# A Minibinder Against a C1q Domain-Containing Protein from *Dreissena polymorpha*

The site on this target poses a mixed chemical problem. Its center is a sheet of strands showing nonpolar and aromatic side chains, which reward a close, greasy fit. Around that center lie basic loops on one side and an acidic chain end on another, where charge matters, and the exposed edge of a strand, where backbone can pair with backbone. A binder has to satisfy all of these at once.

The target is a C1q domain-containing protein from the mussel *Dreissena polymorpha*, and the sequence shown may be one domain of it. The structures here are computed models, and "better" or "worse" reflects predicted interface quality, not measured affinity.

Target sequence: MPPPKPLKRQIPERIAFCAGQSAHHVDNLDVHQTILFDEVFSNVGNAYNPNSGVFRVSVSGYYVMSLVYNAGVKTGGITDRYLEVVSNGVKLGDVIVDSSSSPLASATKVWVFHLQRGTDVWVRTTTFGISPNDVHGHSHTMLTGWLLYDD

Starting binder, a minibinder of 90 residues: DDDDDDDDDLEELAELLLAAAQGKPPPPPNNPVEIFNVKGSGATRVASIMQRAFHLYVFADDDDDDDDDFREELREIAREFLEVLRENNQ

Structure prediction before any mutation:
């Protein structure tokens, strides 16, 4: 007998997004300034709002999320640059770009986050490692996320 | 060297993605779980590979009669992640 068909995915709705920045370079970023990923490549389930930079969790579950951070090289000592992923203002994770790299400093982290329906998730600058911060956009710095499975 | 620990993590990611596509896997033991932390030239490659995994996982048809092709593509994505890790750890 042929094997049974695979079980249908257990999520009530496919939720996924991938967004970057349309600007080539965003500079002079203050502490706790929200990073707008305004250039949307995918937004399945319409959970990501490019005007606010906010991902609204519509289904409680486990999400794969990835943040690629590119920033210009800074001189004059240690110039680590931090972006943090936050849920309702509470840090979930961060990406740190080491300024020793040339021509661009670059780092990527990938996480699984357990998120509750109604939670807002966004990316912002932090209090660490920076005077004005910066982000190299134009598809270099990107946020990606999708619902892996629901609760 | 100690490269075999990286291989185990990537196989686990591929099996997690496969399990999620067919049903719920066991919950991760912690929140958050950091899967990758990649710097330098590999960082944008990981983003590209994540977009491929995203596309495969999000748009895979649950009526697909050929589960083996889906599984093989997920394993290929996991192998690409492993390649990036090896390059960035050298």

In the starting model, the binder's first helix set L16 and A20 against the target's L148. The loop after it placed K24 beside D150 and a run of prolines near Y62 and Y149. The first strand, from V33 to V38, paired its backbone with V112, V110 and T108 of the target. The second helix laid M50, F54 and Y57 over a nonpolar area around W146, and the third helix ran near the target's basic first residues. Each step below tried its edits on the parent sequence, meaning the best design so far.

**Step 1.** The edits were L17->W on the first helix and M50->E on the second. The pair came out behind in the prediction, and the parent sequence stayed as it was. L17 had only grazed the target's W146 and L148, while M50 had lain against S66, V110 and W146. With both edits in place, the model no longer settled on a reliable placement, so no new contacts can be read. A likely reason is that glutamate brought a negative charge into a mostly nonpolar area, though the tryptophan was not tested apart from it.

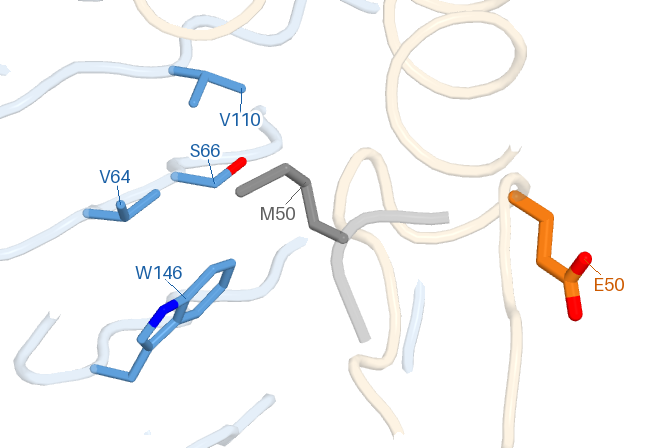
Close-up of M50->E laid onto the earlier pose, with the old side chain gray, the new one orange, and the target's V64, S66, V110 and W146 blue. These views use one predicted model apiece and draw its polar contacts as dashes; the text counts only contacts that most of the models share.

**Step 2.** Three loop edits came together: K24->D, P28->I and N31->D. The result was a poorer predicted binder, and none of them was kept. In the parent sequence, K24 formed a salt bridge with the target's D150 and hydrogen bonds to the backbone of D150 and D151. P28 rested on Y62, and N31 bonded to the backbone of H114. The changed loop had no dependable modelled position. Aspartate at 24 would set like charges near each other at D150, which probably hurt, but the other two edits may share the blame.

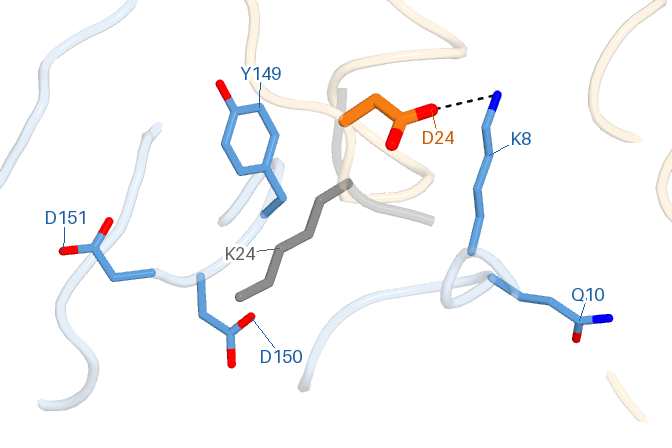
Close-up of K24->D with the target's K8, Q10, Y149, D150 and D151.

**Step 3.** On the first strand, I35->V and F36->A were made side by side. This version came out ahead in the prediction, and both edits passed into the parent sequence. Each residue kept its backbone pairing with the target's V110 and still touched that residue's side chain. V35 also stayed against W111 but gave up the contact I35 had made with V112. Elsewhere, the binder's K39 gained a salt bridge with D98. Smaller side chains may simply have fitted this strand better, although the contacts do not show which edit helped.

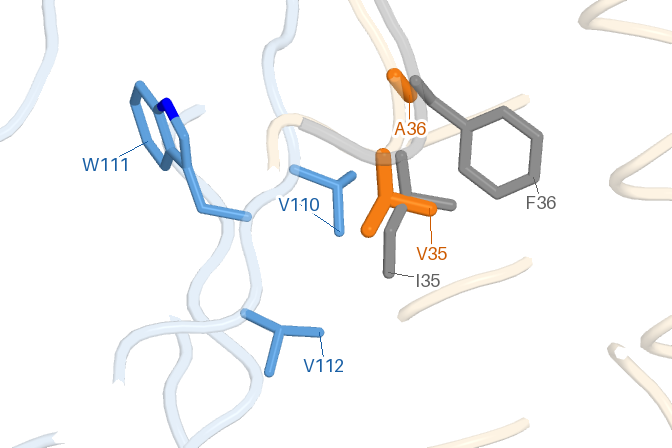
Close-up of I35->V and F36->A with the target's V110, W111 and V112.

**Step 4.** The next edits were L13->F on the first helix and D64->E on the third. Together they made a better predicted binder and were carried forward. Neither L13 nor F13 held a steady contact with the target in these models. D64 had skimmed K5 and K8, whereas E64 lay against L7. Glutamate keeps the negative charge on a longer side chain, which may have let it reach the target more fully. The part played by F13 remains open.

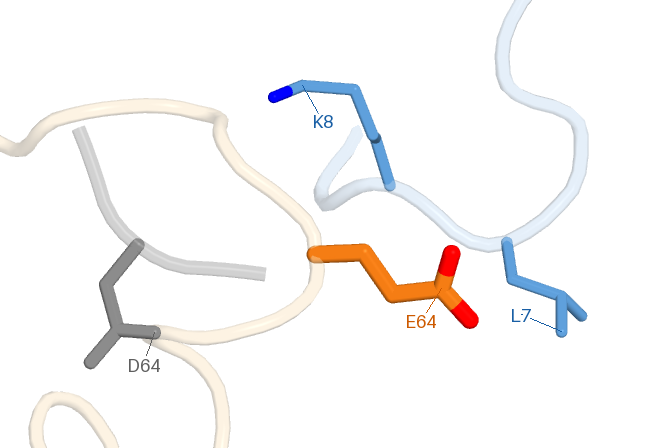
Close-up of D64->E, with the old binder laid onto the new pose, and the target's L7 and K8.

**Step 5.** Two first-helix positions facing L148 were changed, L16->Q and A20->V. The prediction placed this design behind, so L16 and A20 remained. V20 still rested on L148, but Q16 made only slight contact with V112 and L148. P26 and P29 of the binder picked up contacts with Y149 and Y62. Meanwhile K24 lost both its salt bridge with D150 and its bond to the backbone of D151. That lost charge pairing may have contributed, but the two edits cannot be separated here.

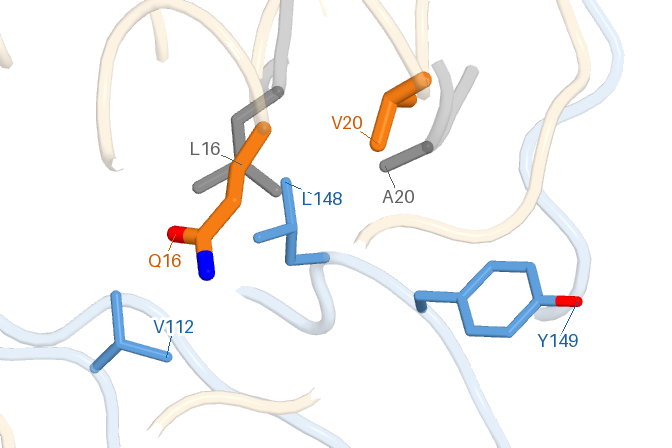
Close-up of L16->Q and A20->V with the target's V112, L148 and Y149.

**Step 6.** K24->R in the loop was combined with M50->W and A53->M on the second helix. The outcome was a far poorer predicted binder, and the parent sequence was left unchanged. Before the edits, K24 paired with D150, M50 covered S66, V110 and W146, and A53 touched W146. Afterward the model offered no trustworthy arrangement of these residues. Arginine keeps the positive charge, so charge alone does not account for the drop. Added bulk on the second helix is a plausible cause, but which edit did the damage is unknown.

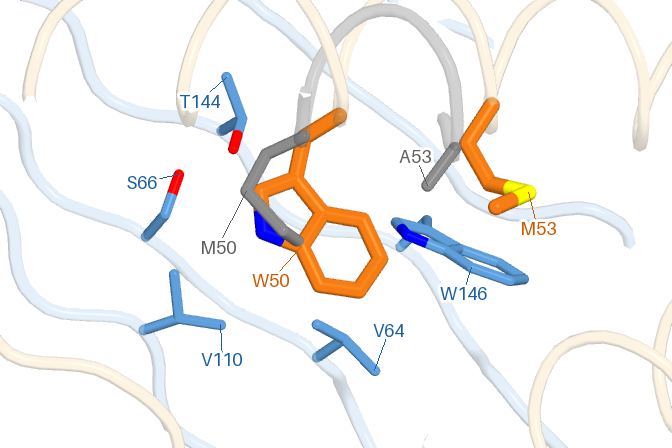
Close-up of M50->W and A53->M with the target's V64, S66, V110, T144 and W146.

**Step 7.** This step joined L16->Q and Q22->R on the first helix with A53->L on the second. It came out ahead in the prediction, and all three edits entered the parent sequence. Q16 traded the nonpolar contact with L148 for a hydrogen bond to the target's Y149. R22 lost the faint contact Q22 had made with R9 and Q10. L53 stayed on W146, and E64 gained a contact with P6. Leucine offers W146 more nonpolar surface than alanine, which may have helped, though the gain belongs to the set.

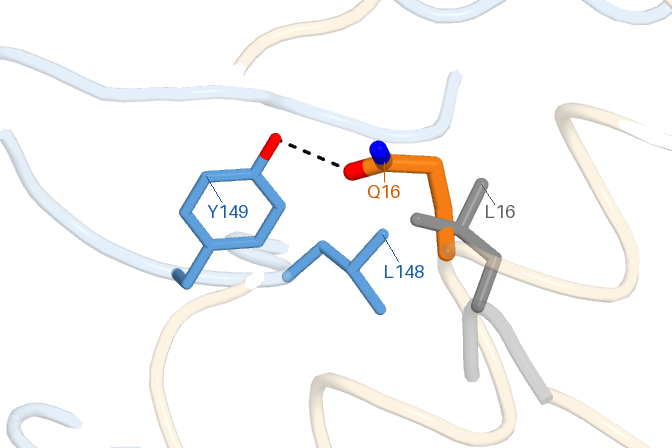
Close-up of L16->Q with the target's L148 and Y149.

**Step 8.** V35->L on the first strand was paired with F81->K on the third helix. The pair was a poorer predicted binder, and V35 and F81 were retained. L35 preserved the backbone pairing with V110 and touched V112, but it left W111. F81 had brushed V110, while K81 had no steady contact. K24 gained a bond to the backbone of D150, which did not rescue the design. Leucine is larger than valine, and that extra size may have suited the strand less well, but the loss of F81 is an equally possible cause.

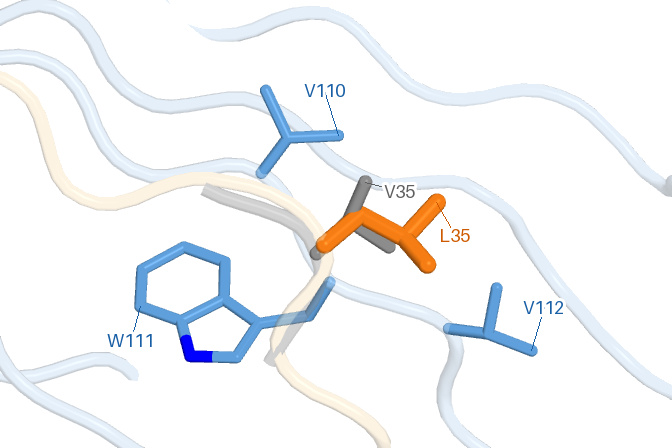
Close-up of V35->L with the target's V110, W111 and V112.

**Step 9.** Both edits fell on the first helix: L10->F and Q16->I. The design came out level with the parent sequence, which was kept. Position 10 had no steady contact with the target before or after. I16 lost the hydrogen bond to Y149 and touched L148 only lightly, and E64 let go of P6. A polar contact was thus exchanged for a weak nonpolar one, and the two may have been worth about the same in the model.

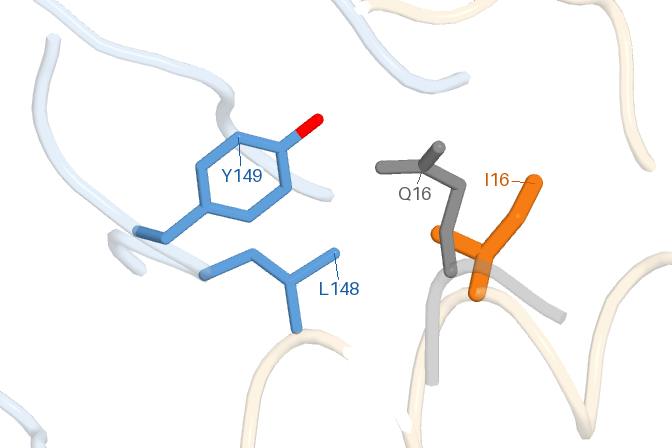
Close-up of Q16->I with the target's L148 and Y149.

**Step 10.** On the third helix, E64->R and F81->E were introduced together. They came out behind in the prediction and were dropped. E64 had rested on the target's K5 and P6, and R64 held neither. F81 gave up its light touch on V110 when it became glutamate, and the salt bridge between the binder's K39 and D98 vanished. Arginine near K5 puts two positive charges close together, a probable handicap, although the change at 81 could also have mattered.

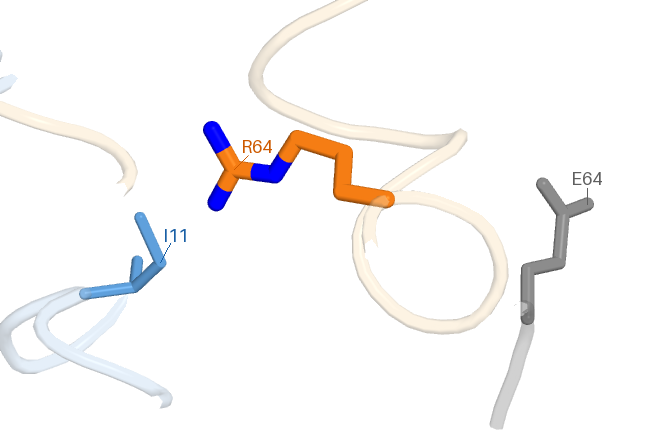
Close-up of E64->R, with the old binder laid onto the new pose, and the target's I11.

**Step 11.** V46->M and Y57->F were made on the second helix. Together they gave a better predicted binder, and both joined the parent sequence. M46 kept V46's contact with T108 and added one with V110. F57 stayed against W146 and L148, and its backbone gained a hydrogen bond to R14. E64 lost its contact with P6. Methionine's longer nonpolar side chain probably explains the added reach to V110, but how much each edit contributed is not known.

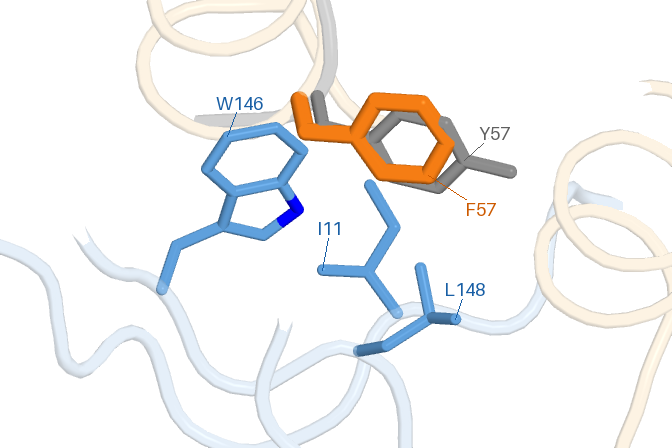
Close-up of Y57->F with the target's I11, W146 and L148.

**Step 12.** The edits F59->A and D62->S lay at and just beyond the end of the second helix. This design was a poorer predicted binder, and neither edit was adopted. F59 had brushed R14 and S42, and A59 reached nothing. D62 had passed close to K8 and R9; S62 formed a backbone hydrogen bond to K8 instead. P29 gained a contact with Y62, but K24 lost its bonds to D150 and D151. Serine also removes a negative charge from a basic part of the target, which may be part of the cost.

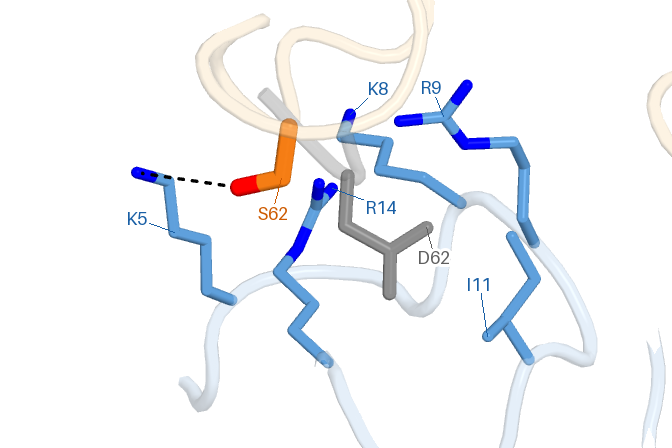
Close-up of D62->S with the target's K5, K8, R9, I11 and R14.

**Step 13.** Three scattered edits were F13->V on the first helix, V38->I on the first strand and F70->L on the third helix. The prediction put them behind the parent sequence, which stood. By this stage F13 lay against V64 and V112, and V13 kept no steady contact with either. I38 retained the backbone pairing with T108. L70 lost F70's slight touch on R9, and E34 came away from W111. Valine is much smaller than phenylalanine, so the lost contact at 13 may have weighed most, but this remains an inference.

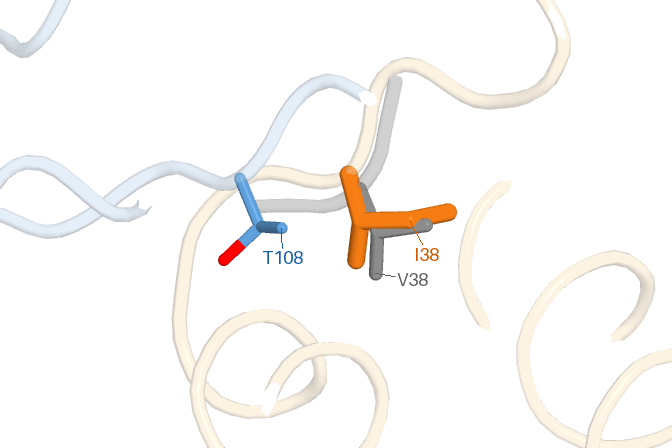
Close-up of V38->I with the target's T108.

**Step 14.** T44->G on the second helix was tried with D61->P in the loop that follows it. The two versions were about equal in the prediction, and the parent sequence was retained. Position 44 had no steady contact in either model. D61 had made a backbone hydrogen bond to R9; P61 lacked it and only skimmed R14. That bond therefore seems to carry little weight in the model, unless the glycine offset its loss.

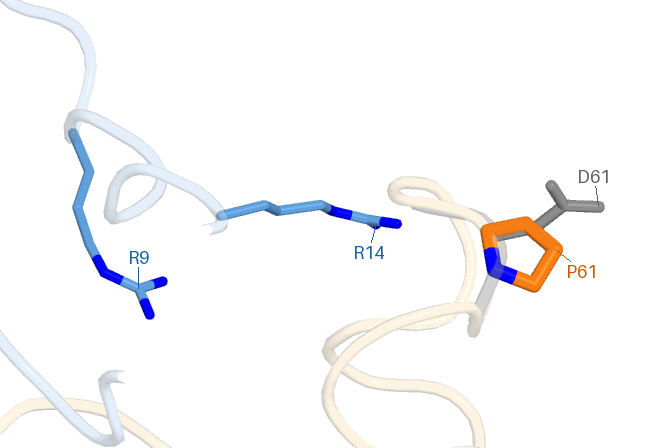
Close-up of D61->P with the target's R9 and R14.

**Step 15.** N37->V on the first strand accompanied F57->L on the second helix. The outcome was a poorer predicted binder, so N37 and F57 were kept. V37 stayed against K109, much as N37 had. L57 still touched W146 but lost L148 and the backbone bond to R14. Leucine has no aromatic ring to offer W146, which may explain the drop, though N37->V cannot be ruled out.

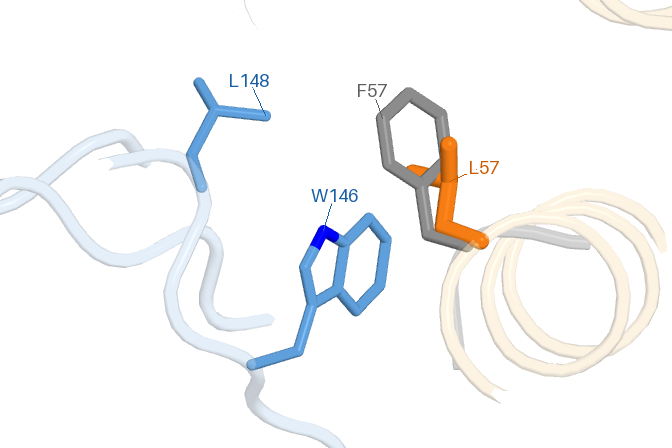
Close-up of F57->L with the target's W146 and L148.

**Step 16.** The edits were N30->P in the loop and V33->Y at the start of the first strand. They made no clear difference to the prediction, and the parent sequence was not replaced. Y33 kept the backbone pairing with V112 and added side-chain contact with it, while P30 grazed the same residue. P29 met Y62, but K24 lost its salt bridge with D150 and its bond to the backbone of D151. The new contacts may have balanced the lost ones.

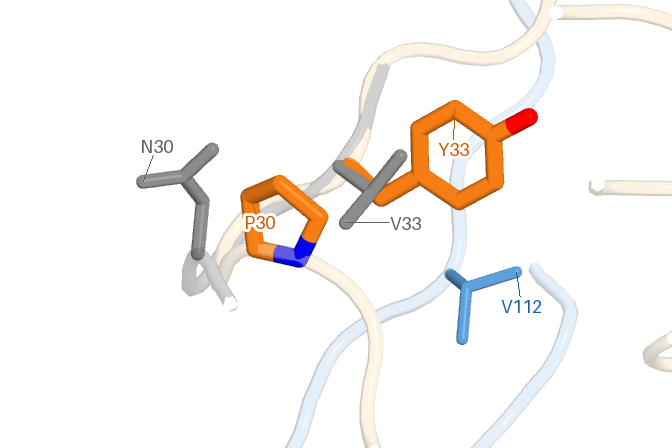
Close-up of N30->P and V33->Y with the target's V112.

**Step 17.** V33->R on the first strand was combined with F54->W on the second helix. The design came out far behind in the prediction, and both edits were set aside. R33 held the backbone pairing with V112. F54 had filled a space lined by A16, F17, C18, S42, T144 and W146; W54 lost A16 and F17. K24 again lost its bonds to D150 and D151. The larger tryptophan may have fitted that space poorly, but the arginine was never separated from it.

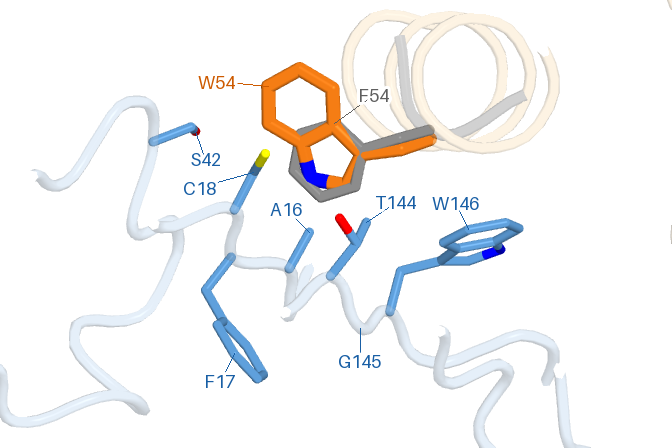
Close-up of F54->W with the target's A16, F17, C18, S42, T144, G145 and W146.

The overall best was the design formed at step 11, which was a far better predicted binder than the starting one. It carries L13->F, L16->Q, Q22->R, I35->V, F36->A, V46->M, A53->L, Y57->F and D64->E.

Best design: DDDDDDDDDLEEFAEQLLAAARGKPPPPPNNPVEVANVKGSGATRMASIMQRLFHLFVFADDDEDDDDDFREELREIAREFLEVLRENNQ

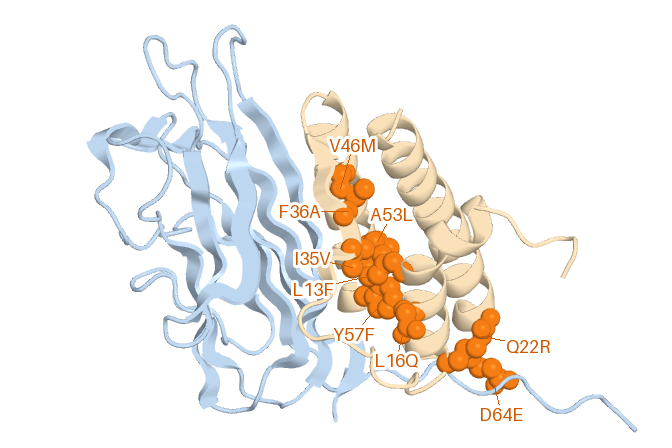
The whole complex of the best design, with the target pale blue, the binder pale orange, and the side chains that differ from the start shown as orange spheres.

**What this target wants from a binder.** The predictions favor a nonpolar second helix over the area around W146. Methionine at 50, phenylalanine at 54 and phenylalanine at 57 form its core, with leucine at 53 and methionine at 46 beside them. The designs with glutamate or tryptophan at 50, tryptophan at 54 or leucine at 57 all fell behind, so charge, excess bulk and loss of the aromatic ring are best avoided at those respective positions. On the first helix, phenylalanine at 13 seems useful against V64 and V112, whereas position 16 tolerated several side chains.

On the first strand, backbone pairing with V110 and V112 persisted through the edits that could be modelled, and valine at 35 looks preferable to the larger isoleucine or leucine. At the edges, charge should complement the target: lysine at 24 faces D150, and acidic residues at 62 and 64 suit the basic K5, K8 and R9. The lysine's salt bridge is not decisive alone, since one design lost it and still held level. Phenylalanine at 81 also looks worth keeping, as both charged replacements appeared in weaker designs.

Every step changed at least two residues, so these are leanings rather than proofs, and whether any of these designs binds is still unknown.